Q: The target is ribosomal protein S18-alanine N-acetyltransferase, with this sequence: METFRIRLARTDDIPALAAIDAECFSEPWSESGFADFLSGDSAVCAVAEEDGQVVGYAGMLVSFGDGDITNIAVTAGYRRRGIASGLIRGLKRTPGVTRLFLEVRESNAGARALYEREGFVIDGRRRNFYSHPREDAVLMSLCCGGNGDTLCCPDGQQ

The starting minibinder is: MSLRMKLLKIKPLAGRVIYYLSIGENKISDEVLEKFEELHKKGDYEKLLEAFKEILENAEKYGISEEKAKKISKLVKKMEEVMK

Modelled complex:
Amino acid sequence: METFRIRLARTDDIPALAAIDAECFSEPWSESGFADFLSGDSAVCAVAEEDGQVVGYAGMLVSFGDGDITNIAVTAGYRRRGIASGLIRGLKRTPGVTRLFLEVRESNAGARALYEREGFVIDGRRRNFYSHPREDAVLMSLCCGGNGDTLCCPDGQQ
Amino acid sequence: MSLRMKLLKIKPLAGRVIYYLSIGENKISDEVLEKFEELHKKGDYEKLLEAFKEILENAEKYGISEEKAKKISKLVKKMEEVMK
């Protein structure tokens, strides 16, 4: 039985989101950054909650059926428990979304393995996309449509 | 809308247009796509938007399907709205 659950973020989650981001990234979003993000009409943010505590989140921006994942983070001590997978699956269920997209550092083998396990495929590369250190990004996407979304794949994959 | 929110919205929209131009069959050279990626990295969205509009105006010449052109057109219109 999973000990965490996935729900949509609320504005009172913002301090927890910023704290997780500060733990997980060298250039974290501030509370005002999360407030701006959550106030947008295209933003979707899922949180993972365990024992009343937010332990992870995933955010994306949706436009015309495309969900561009902006961040995925899980607090230390709660990793490798399926939380990141649960967050991704939560984003997949967003009404109207037929594809998910993300960028990941080429060197981030753990994240890439997770995304491949969830069904993401590699669609390309952006050279020197990241800094500190400078590194390529791997572009990945996932078709998340059902029977009604017959064109969930790129134009070249009918 | 704050400048920060505009940048948050415009970056994935531009990236999405480049993605649809980079997949499938079309007559857009790798050199042109690399230029788009460079502009995207620099955040020069005014030049990107101008280039995307030119491609849409000449979609048949670039071998872009009607379905893909419709999708890109919607994204470009949203970019224009965000940038105004």

A: All structures and binding effects discussed here are predicted rather than measured.

Q: What does K74->L do to the binder in the first round?

A: It ranks lower than the start. K74, on helix 4, rests against target F64, and the leucine variant has no reliable placement. Leucine ordinarily suits an aromatic neighbor, so that contact doesn't explain the loss. The start remains the reference, the best design so far and the base for each round.

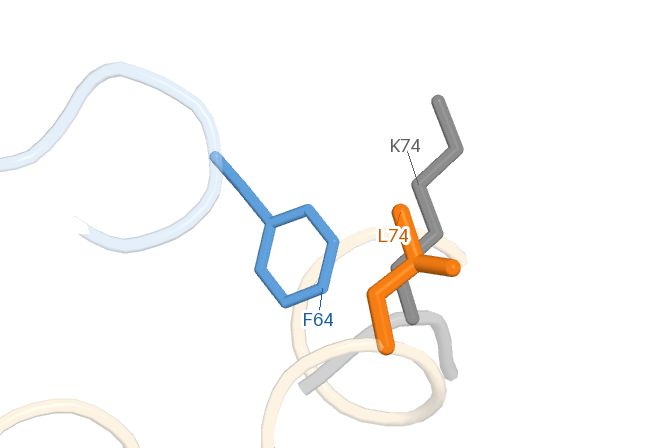
K74->L beside target F64, with the old side chain gray, the new one orange and the target blue. Here and below, any dashes link polar atoms that lie close in one sampled model; the text counts only contacts that most of the models share.

Q: What about S2->H, R16->L and K78->N together?

A: Predicted affinity falls, and no clear pose emerges. S2 only grazes target D36 and K78 touches target F64, but R16, on helix 1, forms a salt bridge with target D68. Losing that charge pair is a plausible cause.

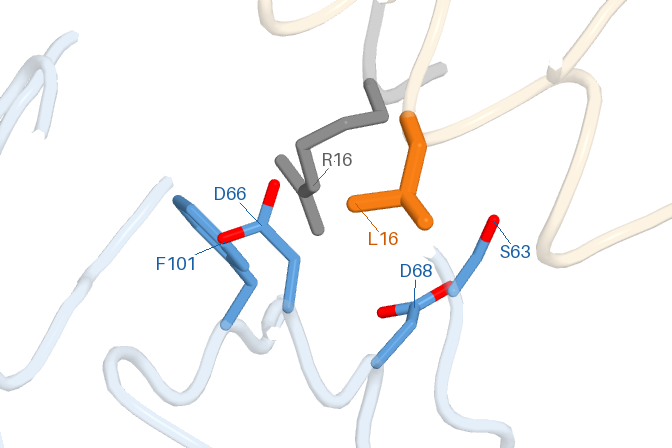
R16->L near target D66, D68 and F101.

Q: And R4->D?

A: The ranking is about level, so the reference stays. R4, on helix 1, just brushes target W29 and G33, and aspartate makes no lasting contact. There seems little to lose.

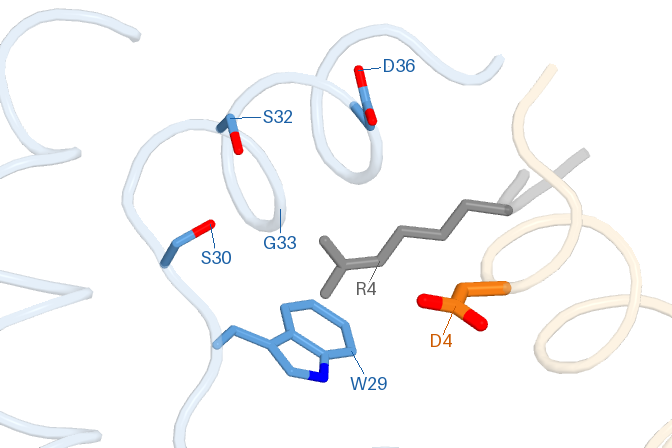
R4->D near target W29, G33 and D36.

Q: How do K11->A, P12->G, Y19->F and Y20->E fare?

A: They are predicted to impair binding, leaving the pose uncertain. In the reference, K11 touches target F129 and P12 target D68, while Y19 hydrogen-bonds to target R99 and D123, and Y20 to target D66. Glutamate may repel D66, though any of these helix 1 replacements could contribute.

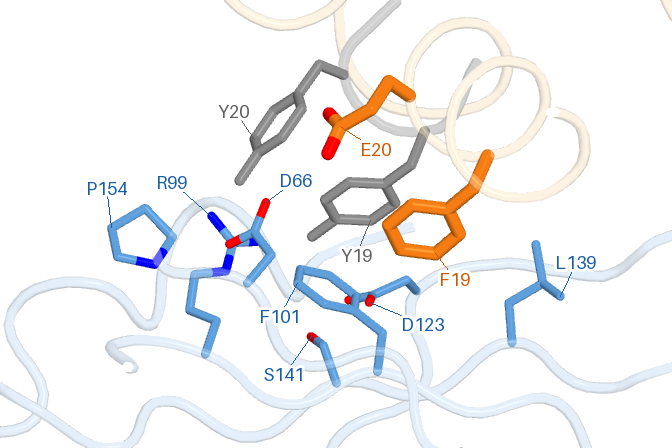
Y19->F and Y20->E near target D66, R99, F101 and D123.

Q: What of Y19->F with E34->D, H40->E and L75->S?

A: Predicted affinity hardly moves, and none is kept. The binder shifts, with F19 meeting target D123, G124 and L139. E40 gains a salt bridge to target R126 as E37 loses its own, S75 gives up target F64, and position 34 stays out of contact. Gains and losses may cancel.

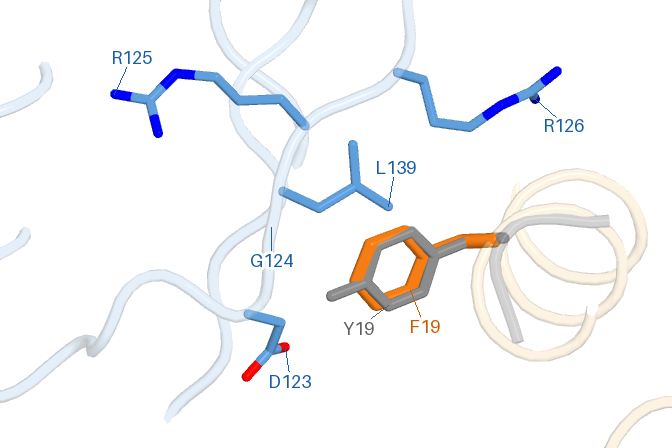
Y19->F near target D123, G124 and L139, with the old binder laid onto the new pose.

Q: And Y19->F with A69->V, L75->Y and K78->E?

A: This set ranks higher and becomes the reference. On helix 4, L75 touches only target F64, whereas Y75 lies against target S63, F64 and D66, hydrogen-bonding to D66 and the S63 backbone. A ring with a polar tip may suit that mixed surface, although its effect isn't isolated. F19 loses tyrosine's hydrogen bonds but still meets target F101 and D123. E78 retains target F64, and V69 makes no steady contact.

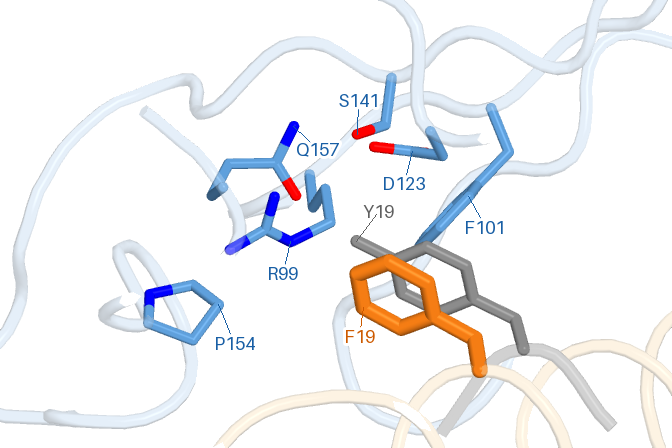
Y19->F near target R99, F101 and D123.

Q: What follows from S2->A, K9->Q, R16->Y and E67->M?

A: Predicted affinity falls sharply, with no dependable pose. Tyrosine cannot reproduce R16's salt bridge to target D68. The reference also has hydrogen bonds from S2 to target D36 and from E67 to target T150, so several losses may add up. K9 only skims the target.

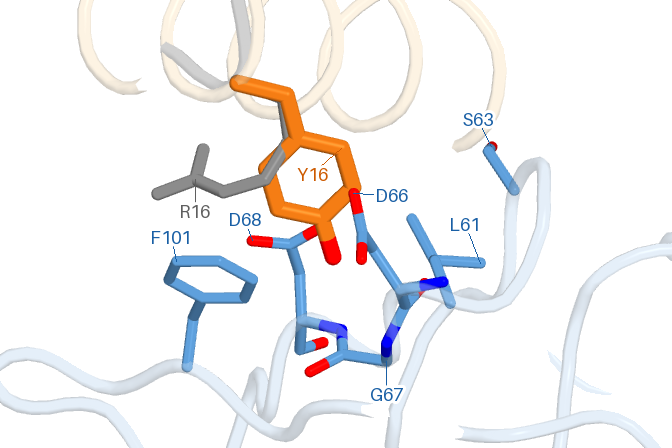
R16->Y near target D66, D68 and F101, with the variant laid onto the earlier design's pose.

Q: How about R4->T, F19->R and I23->W?

A: The variant ranks far lower and cannot be placed reliably. In the reference, R4 touches target W29, F19 target F101 and D123, and loop residue I23 target P154. Arginine may fit poorly where a neutral ring sits, or tryptophan may crowd the proline.

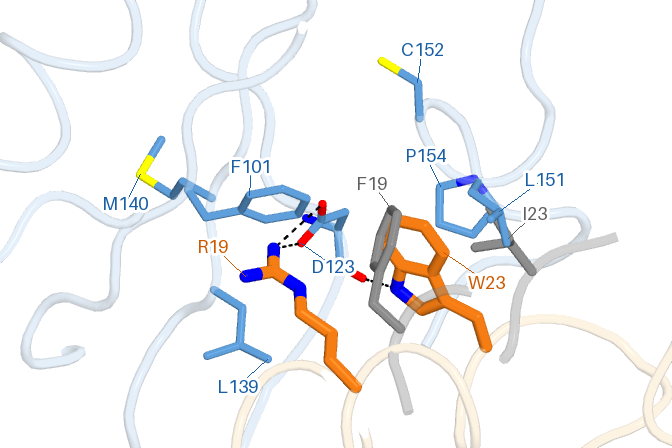
F19->R and I23->W near target F101, D123 and P154.

Q: And L8->I, F19->P, K71->R and Y75->D?

A: They are predicted to impair binding severely, and the new contacts are unresolved. L8 normally nestles against target W29, F37 and L61, and K71 hydrogen-bonds to the backbone of target F64. Proline could distort helix 1, while D75 would trade a ring for a negative charge near target D66.

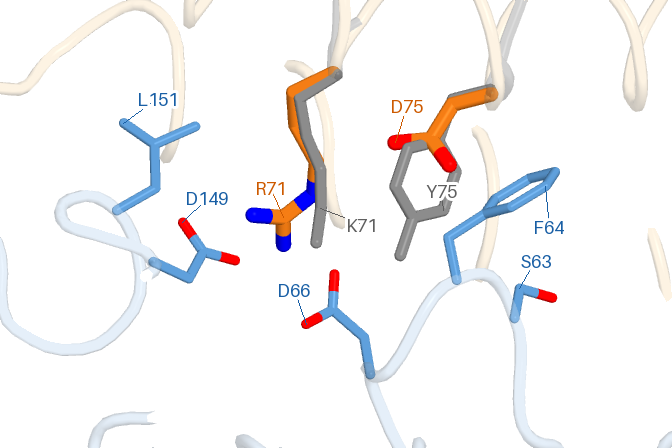
K71->R and Y75->D near target S63, F64 and D66, with the variant overlaid on the earlier design's pose.

Q: What does E37->K do alone?

A: It ranks far lower, without a convincing pose. E37, on helix 2, forms a salt bridge with target R126. Reversing its charge probably turns attraction into repulsion.

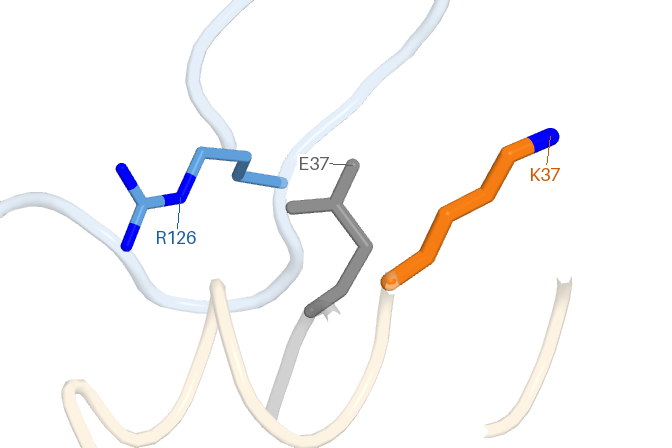
E37->K beside target R126.

Q: What about K74->L on the current reference?

A: Predicted affinity rises, and the replacement is kept. Leucine lies against target F64 as lysine does, perhaps offering the ring a better nonpolar surface. Elsewhere, target D36 trades a hydrogen bond with binder S2 for a salt bridge with binder R4. Since the same replacement ranks lower in the first round, its value apparently depends on context, possibly the neighboring Y75 and E78.

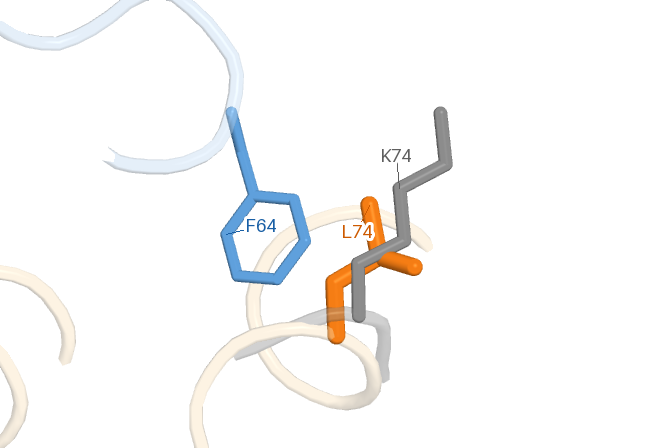
K74->L beside target F64.

Q: How do R16->H, Y20->F, E34->Y and H40->N compare?

A: They rank far below the reference, with no settled pose. Mostly neutral histidine is unlikely to preserve the salt bridge to target D68, and phenylalanine lacks the hydroxyl that bonds to target D66. H40's hydrogen bond to target R126 is also at stake, while E34 has no steady contact to lose.

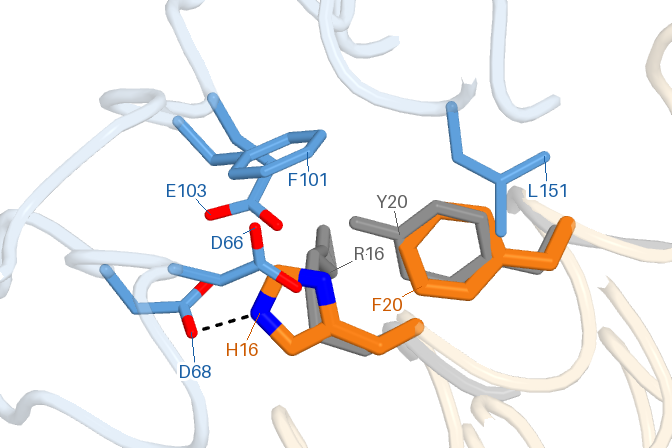
R16->H and Y20->F near target D66, D68 and F101.

Q: And R4->E, R16->K and L74->V?

A: Predicted affinity falls steeply, and placement is uncertain. E4 may repel target D36, now R4's salt-bridge partner. K16 keeps the charge but lacks arginine's broad, flat tip for meeting target D66, D68 and F101. Valine has less reach toward target F64 and suits helices less well. These possible causes can't be separated.

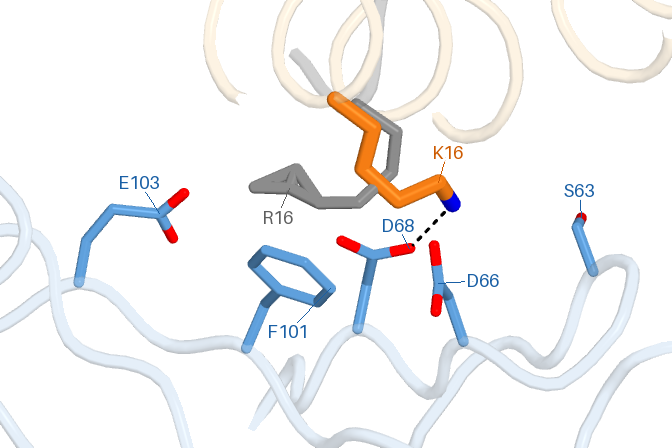
R16->K near target D66, D68 and F101.

Q: What happens with H40->L?

A: It is predicted to improve binding and joins the reference. On helix 2, histidine's hydrogen bond to target R126 gives way to leucine packing against that residue. Arginine has a nonpolar stem as well as a charged tip, so a hydrophobic neighbor may complement binder E37's salt bridge.

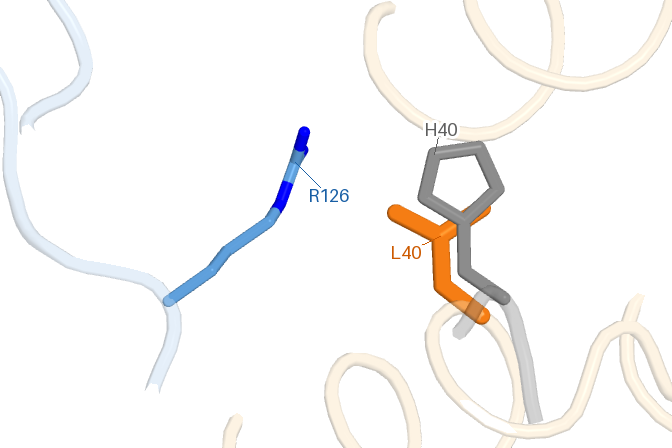
H40->L beside target R126.

Q: And P12->V, I23->T and G43->K?

A: The trio ranks higher and is carried forward. V12 touches target D68 just as proline does, and binder L8 gains contact with target T70. In the loops, T23 lets go of target P154 and K43 has no steady partner. Removing proline may stabilize helix 1, but the contacts don't single out a cause.

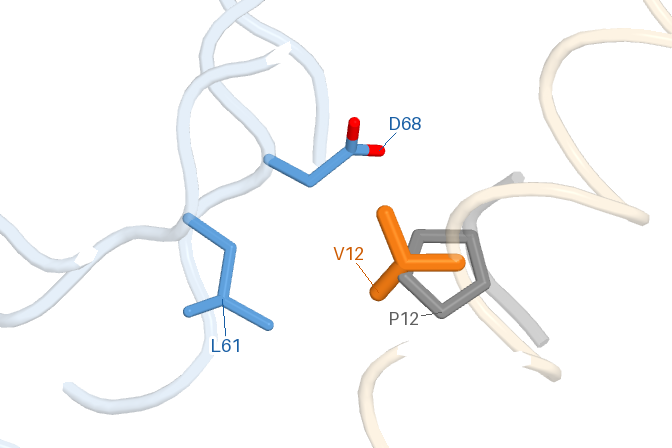
P12->V near target L61 and D68.

Q: What of S22->A, F36->M, E57->A and K77->E?

A: They rank about the same and are not kept. None of these helical positions holds a steady target contact before or after. New links from binder G15 to target R126 and binder K71 to target D66 bring no evident benefit.

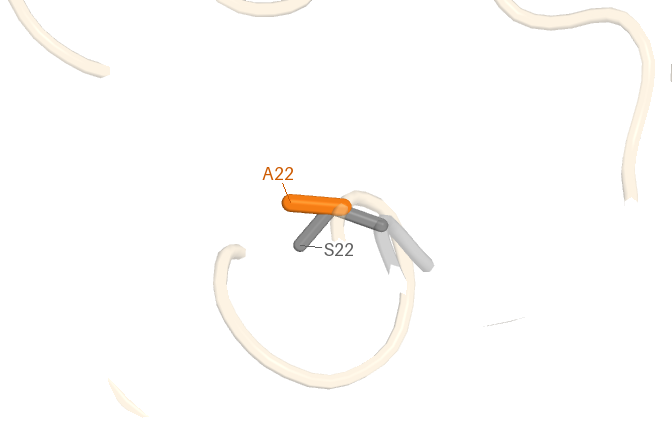
S22->A, with no target residue close enough to draw.

Q: Which design ranks highest overall?

A: The one carrying P12->V, Y19->F, I23->T, H40->L, G43->K, A69->V, K74->L, L75->Y and K78->E. It ranks far above the start, with a confidently predicted interface.

Its sequence is: MSLRMKLLKIKVLAGRVIFYLSTGENKISDEVLEKFEELLKKKDYEKLLEAFKEILENAEKYGISEEKVKKISLYVKEMEEVMK

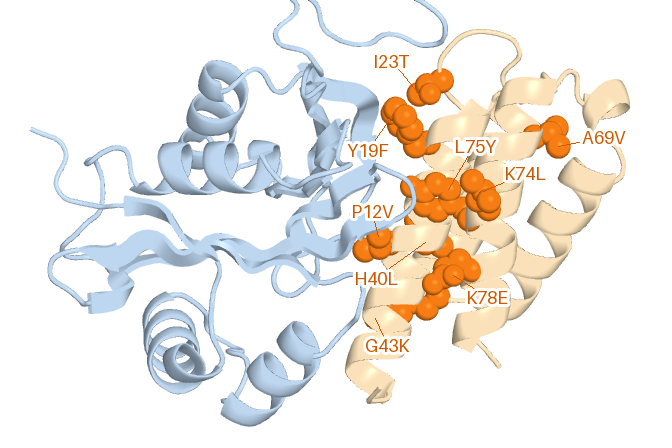
The final complex, with the target pale blue, the binder pale orange and side chains that differ from the start as orange spheres.

Q: What does this target want from a binder?

A: On helix 1, the predictions favor nonpolar M5 and L8 against target F37, W29 and L61, and an aromatic ring at 19 against target F101. They also favor R16 pairing with target D68 and Y20 hydrogen-bonding to target D66. Every variant replacing R16 or Y20 ranks lower, though always alongside other replacements.

On helix 2, they favor acidic E37 and hydrophobic L40 around target R126, each supported by a single-replacement round. On helix 4, they favor K71 bonding to the backbone of target F64, Y75 spanning target S63, F64 and D66, and L74 against that same phenylalanine, although leucine helps only in the later background.

They argue most directly against a positive charge at 37. Grouped replacements also caution against acids at 20 or 75, near target D66, and against proline or arginine at 19.